# Reading side-chain replacements in a minibinder for SpoVG

A phenylalanine sits on a strand of the target, followed directly by an arginine and an aspartate, so that an oily ring and both kinds of charge meet the binder in one short stretch. The target is the putative septation protein SpoVG from Exiguobacterium sibiricum.

Target sequence: MNVTDVKIRRVVAEGRMKALASITLDHEFVVHDLRVIEGNSGLFVAMPSKRTQEGIFRDVAHPINALMRKKVEDSVLEAYAIREENGEASELELAALEATDPS

The binder has 91 residues and faces SpoVG mainly with helices 2 and 3.

Starting design: SRAIRRQMNEAMRRVRREGAGDPAFTRLGVDAMRDFAEFALDTSDLDDIRDFYRYLAQQIRLEIPSRAFRQFVLLLLRRFFEFVEAEVRAQ

Computed backbone of the complex, before any changes:
Amino acid sequence: MNVTDVKIRRVVAEGRMKALASITLDHEFVVHDLRVIEGNSGLFVAMPSKRTQEGIFRDVAHPINALMRKKVEDSVLEAYAIREENGEASELELAALEATDPS
Amino acid sequence: SRAIRRQMNEAMRRVRREGAGDPAFTRLGVDAMRDFAEFALDTSDLDDIRDFYRYLAQQIRLEIPSRAFRQFVLLLLRRFFEFVEAEVRAQ
Repeated sequence: MNVTDVKIRRVVAEGRMKALASITLDHEFVVHDLRVIEGNSGLFVAMPSKRTQEGIFRDVAHPINALMRKKVEDSVLEAYAIREENGEASELELAALEATDPS
Repeated sequence: SRAIRRQMNEAMRRVRREGAGDPAFTRLGVDAMRDFAEFALDTSDLDDIRDFYRYLAQQIRLEIPSRAFRQFVLLLLRRFFEFVEAEVRAQ
């Protein structure tokens, strides 16, 4: 089973929660509400979860083997890194243009 | 806080004792306790702490092959999360 598309749906500049993501599996199945979170040793990906009636949180979709877990995490974090590079480049380019032509 | 760090040290000691026959998987369990504690010391947002707890629990579930040791490490991590949750809510 492969991650065939990743969409970074929302990027948050402040706090540890950095983005919401959706993944497409084998071009056929979509999982929403994965979260990209800044840990102390780098970014990690949290699976979508819901609160049960007992107040316990359960993942509603998750990998069941280590290989699939790595595929999901690597795919989401790569898409996030690309999104951030493109956003940063665009901001730097705009700032440079504003500095050279303030009018 | 000192309370969270004390709980970290106790959890790490218990994992080392129970895992003495398999150093690689003992390290994975010990590192999970330390990583969780350090995250919880730097973060007051319970949603983030819960997400990291669940992330580490999934790693333990998928990467420790011994069923008995895996369940022991998962129990310790859950109890540690519950302790941290209570500490954060009391603030």

All structures and effects on binding here are computed by a prediction model, not measured. Each variant is built on, and compared with, the best design so far, called the incumbent.

## D42->W and Q59->E

Problem: Binder D42, on helix 2, hydrogen-bonds to target N40, while Q59, on helix 3, grazes target R69. What do tryptophan and glutamate do here?

Solution: The variant ranks far lower, and the model cannot place it reliably. Tryptophan may crowd the target loop, but the two replacements cannot be judged separately.

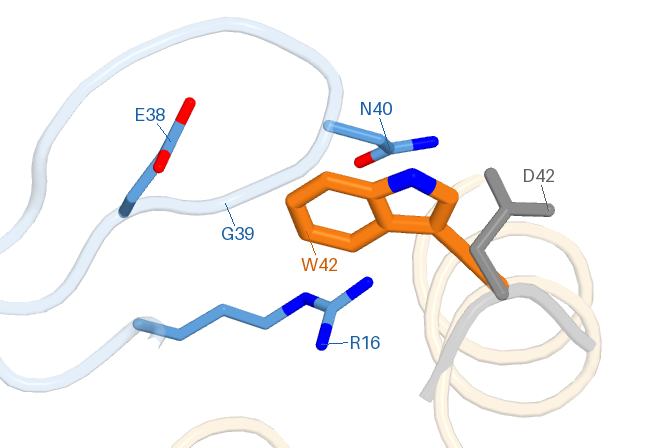
D42->W near target R16 and N40, with the old side chain gray, the new one orange and target residues blue. Each close-up shows one of several predicted models, with close polar atoms joined by dashes; the text goes by what most predictions agree on, which may be fewer bonds.

## R54->F

Problem: Binder R54, on helix 3, lies against target F57 and R58, hydrogen-bonds to the F57 backbone and forms a salt bridge with D59. How does phenylalanine compare?

Solution: The ranking is essentially unchanged, and the incumbent stays. The ring rests on target F57 and D59, so packing may make up for the lost polar bonds.

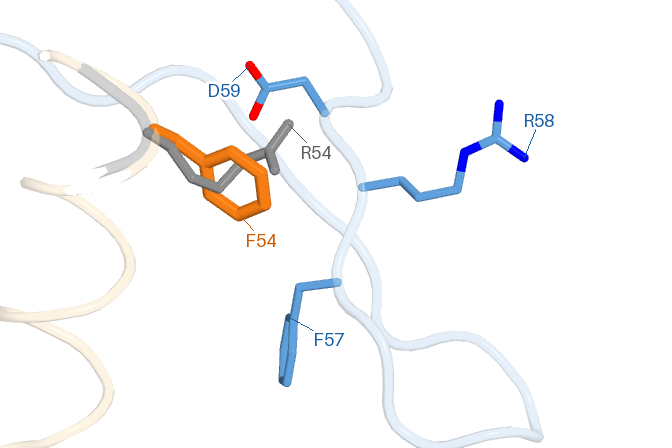
R54->F beside target F57, R58 and D59.

## R50->Y and D51->I

Problem: On helix 3, binder R50 leans on target F57, while D51 pairs with target R35 and touches I37 and A46. What follows when both become uncharged?

Solution: Predicted binding is far worse, with no dependable model of the complex. One or both side chains may fit poorly against the target's strands.

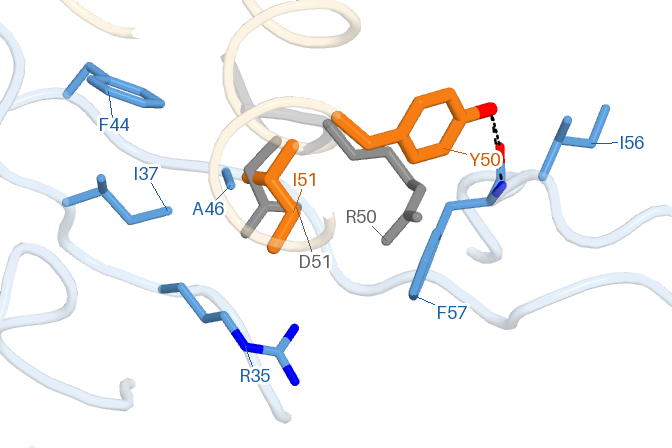
R50->Y and D51->I with target R35, I37, A46 and F57.

## D42->S and Q59->K

Problem: Binder D42 bonds to target N40, and Q59 only brushes target R69. How do serine and lysine fare?

Solution: This pair ranks lower. Serine hydrogen-bonds to target R16 and N40, while lysine settles against target R69 and binder Y55 loses its hold on that arginine. That disturbance may outweigh the added bond.

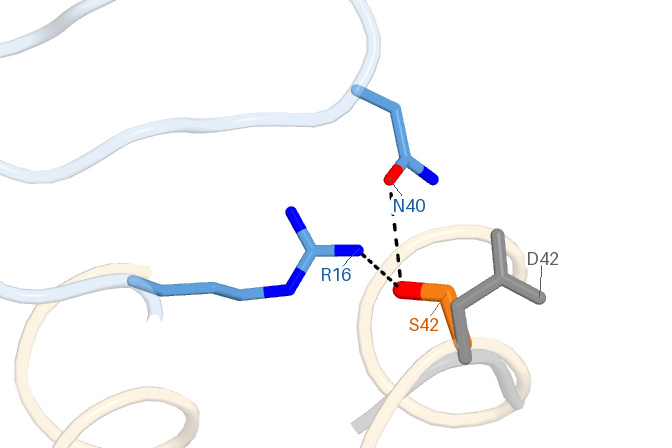
D42->S with target R16 and N40.

## R50->S and Q59->K

Problem: The same lysine, at a position skimming target R69, now accompanies serine in place of binder R50, which rests on target F57. What is the effect?

Solution: The variant is predicted to bind worse. Serine hardly reaches target F57, and lysine puts positive charge beside target R69. Lost packing and repulsion could both contribute.

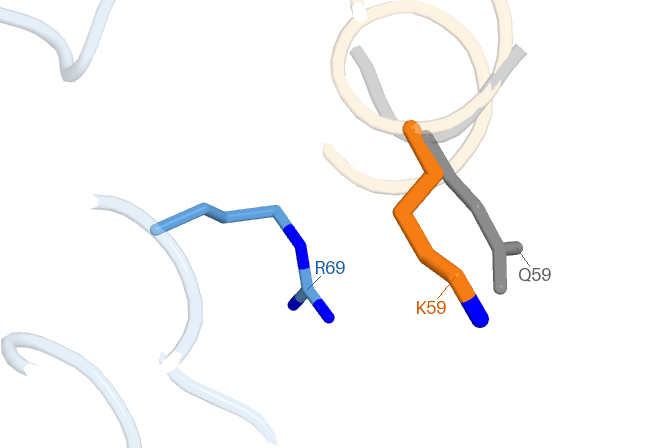
Q59->K next to target R69.

## R54->K

Problem: Binder R54 engages target F57, R58 and D59. What happens with lysine, which carries the same charge?

Solution: It ranks lower. Lysine keeps the salt bridge to target D59 but leaves F57 and R58, and it sits near the positive R35. Charge alone seems insufficient here.

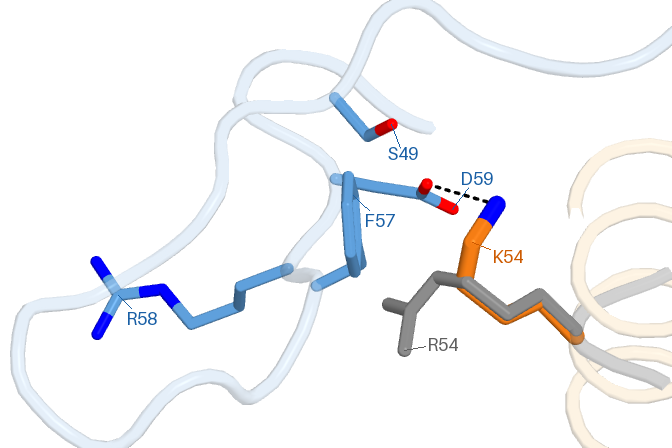
R54->K among target S49, F57, R58 and D59.

## F52->L

Problem: Binder F52, on helix 3, presses against target F44. What comes of trading its ring for leucine?

Solution: The variant ranks higher and becomes the incumbent. Leucine still meets target F44, and its smaller size may let the helix settle differently. Binder Q58 gains a hydrogen bond to the target P63 backbone, while binder R54 shifts from target R58 toward S49 and R35.

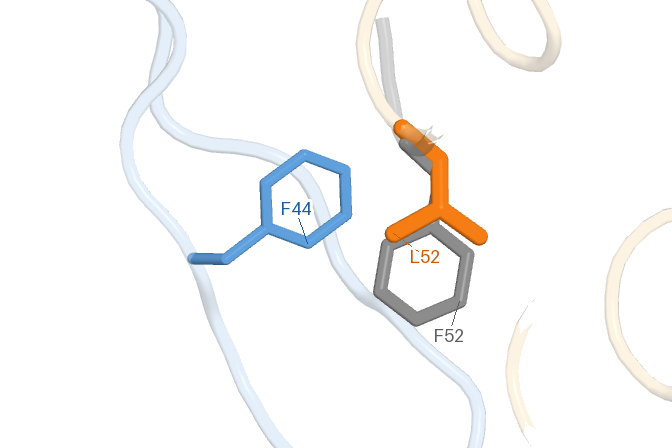
F52->L against target F44.

## F39->E and R54->D

Problem: Binder F39, on helix 2, covers target R16 and G39, while R54 contacts target S49, F57 and D59. How are two acidic replacements received?

Solution: The design ranks far lower and has no trustworthy placement. Losing the ring or bringing negative charge toward target D59 could each be responsible.

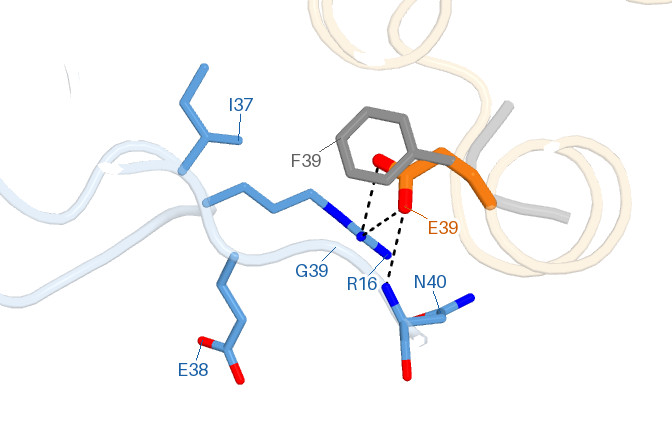
F39->E near target R16, I37 and G39.

## R54->Y

Problem: Binder R54 bonds to target S49 and D59, touches F57 and lies near R35. What does tyrosine change?

Solution: Predicted binding is worse. Tyrosine lies on target F57 and bonds to its backbone, but gives up S49 and D59. Phenylalanine, tried on the earlier incumbent, still touched D59, which may explain why the two rings differ.

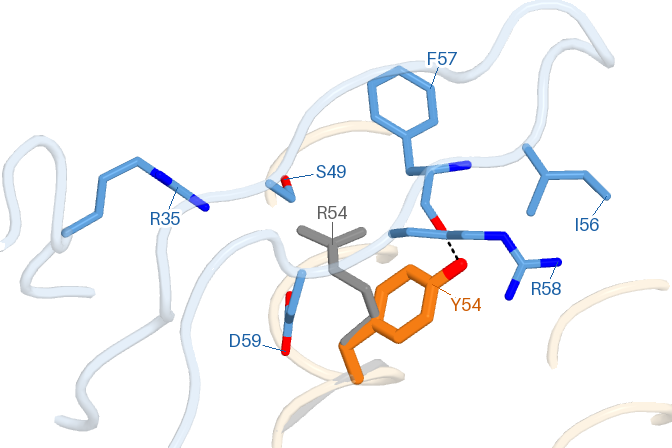
R54->Y with target R35, S49, F57 and D59.

## R54->M

Problem: Methionine is flexible and uncharged. How does it compare with binder R54, which pairs with target D59 close to R35?

Solution: It ranks slightly higher and is carried forward. Methionine stretches along target S49, F57, R58 and D59. Broad packing without repulsion from R35 probably just outweighs the lost salt bridge.

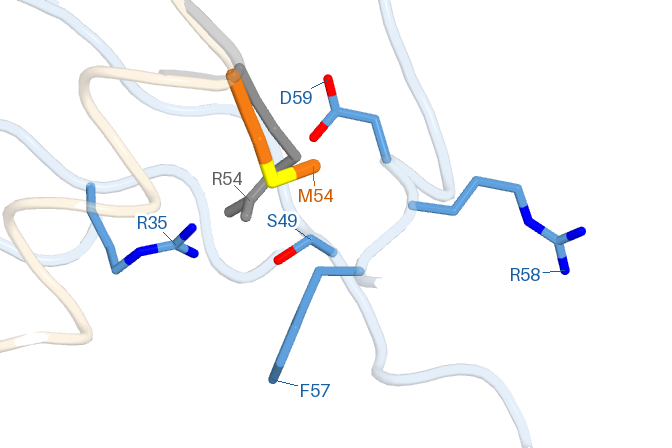
R54->M with target R35, S49, F57, R58 and D59.

## D35->N and Y55->Q

Problem: Binder D35, on helix 2, skims target S41. Binder Y55, on helix 3, lies against target F44, R69 and E73 and hydrogen-bonds with the latter two. What do two amides do?

Solution: The variant ranks far lower, and its position on the target is uncertain. Losing tyrosine's extensive contacts is the likelier cause, though it is not isolated here.

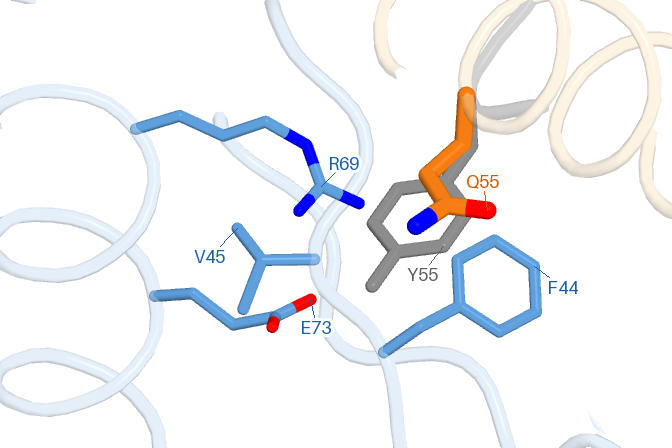
Y55->Q facing target F44, R69 and E73.

## D42->T and M54->Y

Problem: Binder D42 bonds to target N40, and M54 spans target S49 and F57 through D59. Where do threonine and tyrosine leave the design?

Solution: It is predicted to bind far worse. Threonine bonds to target R16 and N40, while tyrosine again holds only F57. That narrower contact probably hurts, and threonine, a poor helix former, may add to the cost.

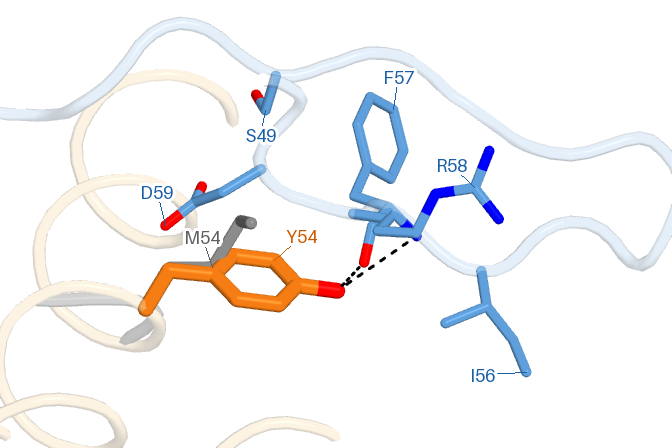
M54->Y beside target S49, F57, R58 and D59.

## D35->H and D51->W

Problem: Binder D35 scarcely meets target S41, whereas D51 bridges to target R35 beside I37 and A46. What happens with a ring at each position?

Solution: The pair ranks far lower. Histidine grazes target N40, and tryptophan contacts target M17, R35, I37 and A46. Binder E38 and Y55 lose backbone hydrogen bonds to the target, suggesting that the added bulk displaces the helices.

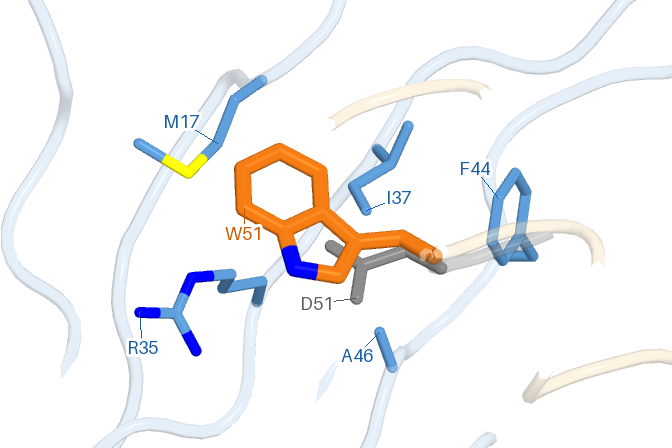
D51->W among target M17, R35, I37 and A46.

## R50->I

Problem: Binder R50 rests on target F57. Does a branched hydrocarbon behave differently?

Solution: The variant ranks about level and is not kept. Isoleucine also lies against target F57, so this position seems to supply nonpolar surface more than charge.

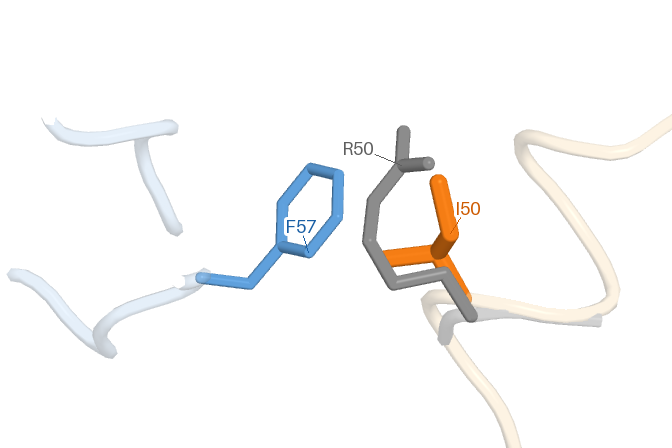
R50->I against target F57.

## M54->D

Problem: Binder M54 runs along target S49, F57, R58 and D59. How does aspartate fare among these mixed charges?

Solution: Binding is predicted to be far worse. The packing disappears and the carboxylate sits close to target D59, probably adding repulsion to the loss.

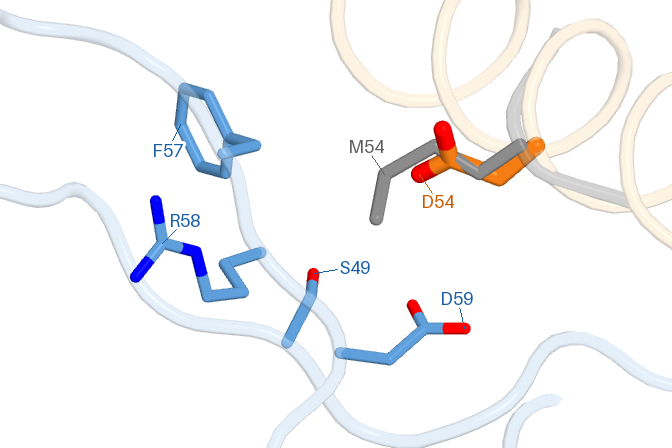
M54->D near target S49, F57, R58 and D59.

## R50->G and R89->L

Problem: Binder R50 touches target F57, while R89, on helix 4, has no consistent target partner. What do glycine and leucine bring?

Solution: The design ranks lower. Glycine makes almost no contact with target F57, and leucine finds no steady partner. Lost packing or a looser helix 3 is plausible, although the distant replacement may also matter.

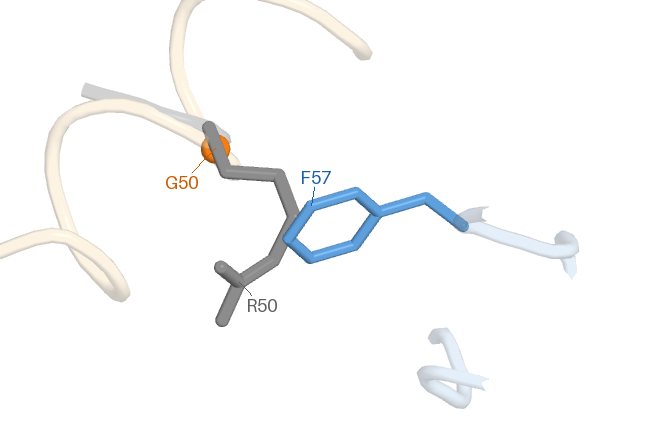
R50->G beside target F57.

## Y55->D

Problem: Binder Y55 contacts target F44, R69 and E73. What does an acid do in its place?

Solution: It ranks lower. Aspartate still touches target F44 and gains a salt bridge to R69, but faces the negative E73 where tyrosine made a hydrogen bond. A large neutral ring apparently suits this spot better.

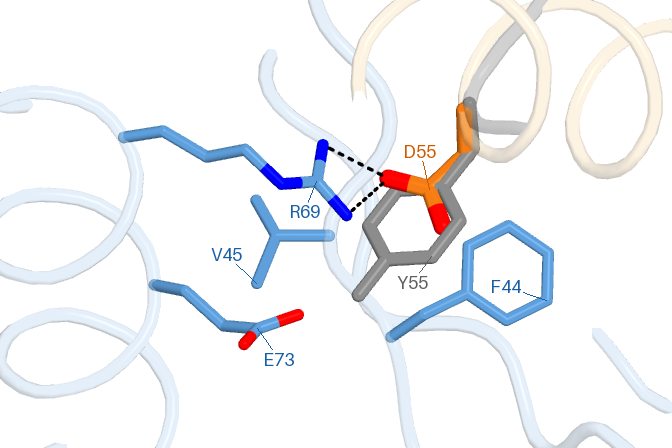
Y55->D with target F44, R69 and E73.

## D42->S and D51->A

Problem: Binder D42 bonds to target N40, and D51 pairs with target R35 while touching I37 and A46. What if both become small and neutral?

Solution: The variant is predicted to bind slightly better and becomes the incumbent. Serine bonds to target R16 and N40, while alanine only brushes target R35, I37, F44 and A46. The extra bond or alanine's preference for helices may offset the lost salt bridge, but neither replacement is tested alone.

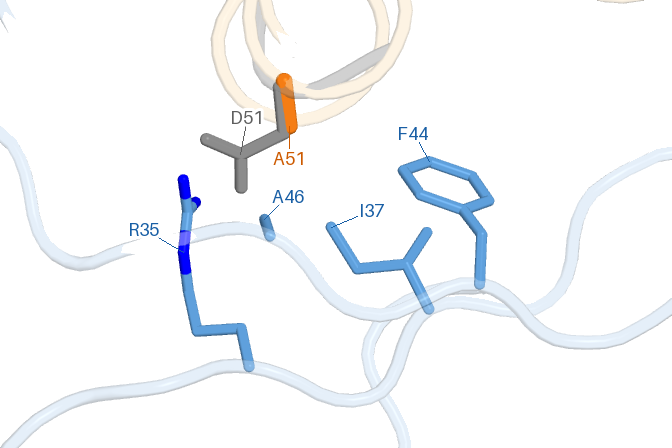
D51->A near target R35, I37, F44 and A46.

## What SpoVG wants from a binder

The best design of the series carries D42->S, D51->A, F52->L and R54->M. It ranks far higher than the start, and its interface is modelled with confidence.

Final design: SRAIRRQMNEAMRRVRREGAGDPAFTRLGVDAMRDFAEFALSTSDLDDIRALYMYLAQQIRLEIPSRAFRQFVLLLLRRFFEFVEAEVRAQ

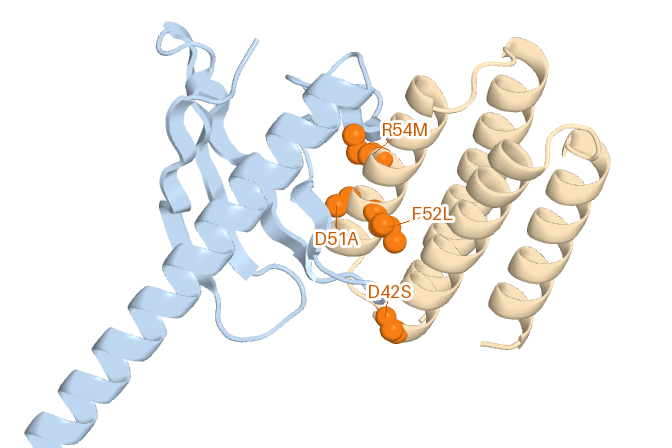
The final complex, with the target pale blue, the binder pale orange and side chains that differ from the start as orange spheres.

The predictions favor a binder whose helix 3 lays well-fitted, mostly uncharged side chains over target F44 and F57. The clearest evidence, from single replacements, supports leucine at binder position 52 against target F44, methionine at 54 along target F57 through D59, and tyrosine at 55 between target F44, R69 and E73. Position 50 appears to need enough side chain to reach target F57, which arginine and isoleucine both provide. Binder L62, never varied, extends the interface to target I64, N65 and R69.

On helix 2, binder F39 covers target R16 and G39, and E38 makes a backbone hydrogen bond with target N40. Serine at 42 and alanine at 51 are slightly favored, with evidence only as a pair.

The predictions disfavor aspartate, lysine or tyrosine at binder position 54 and aspartate at 55. Paired replacements also caution, less firmly, against bulk at 42 or 51, very small residues at 50, an acid at 39 and lysine at 59. Across the series, the modelled fit of a side chain seems to matter more than whether it forms a salt bridge.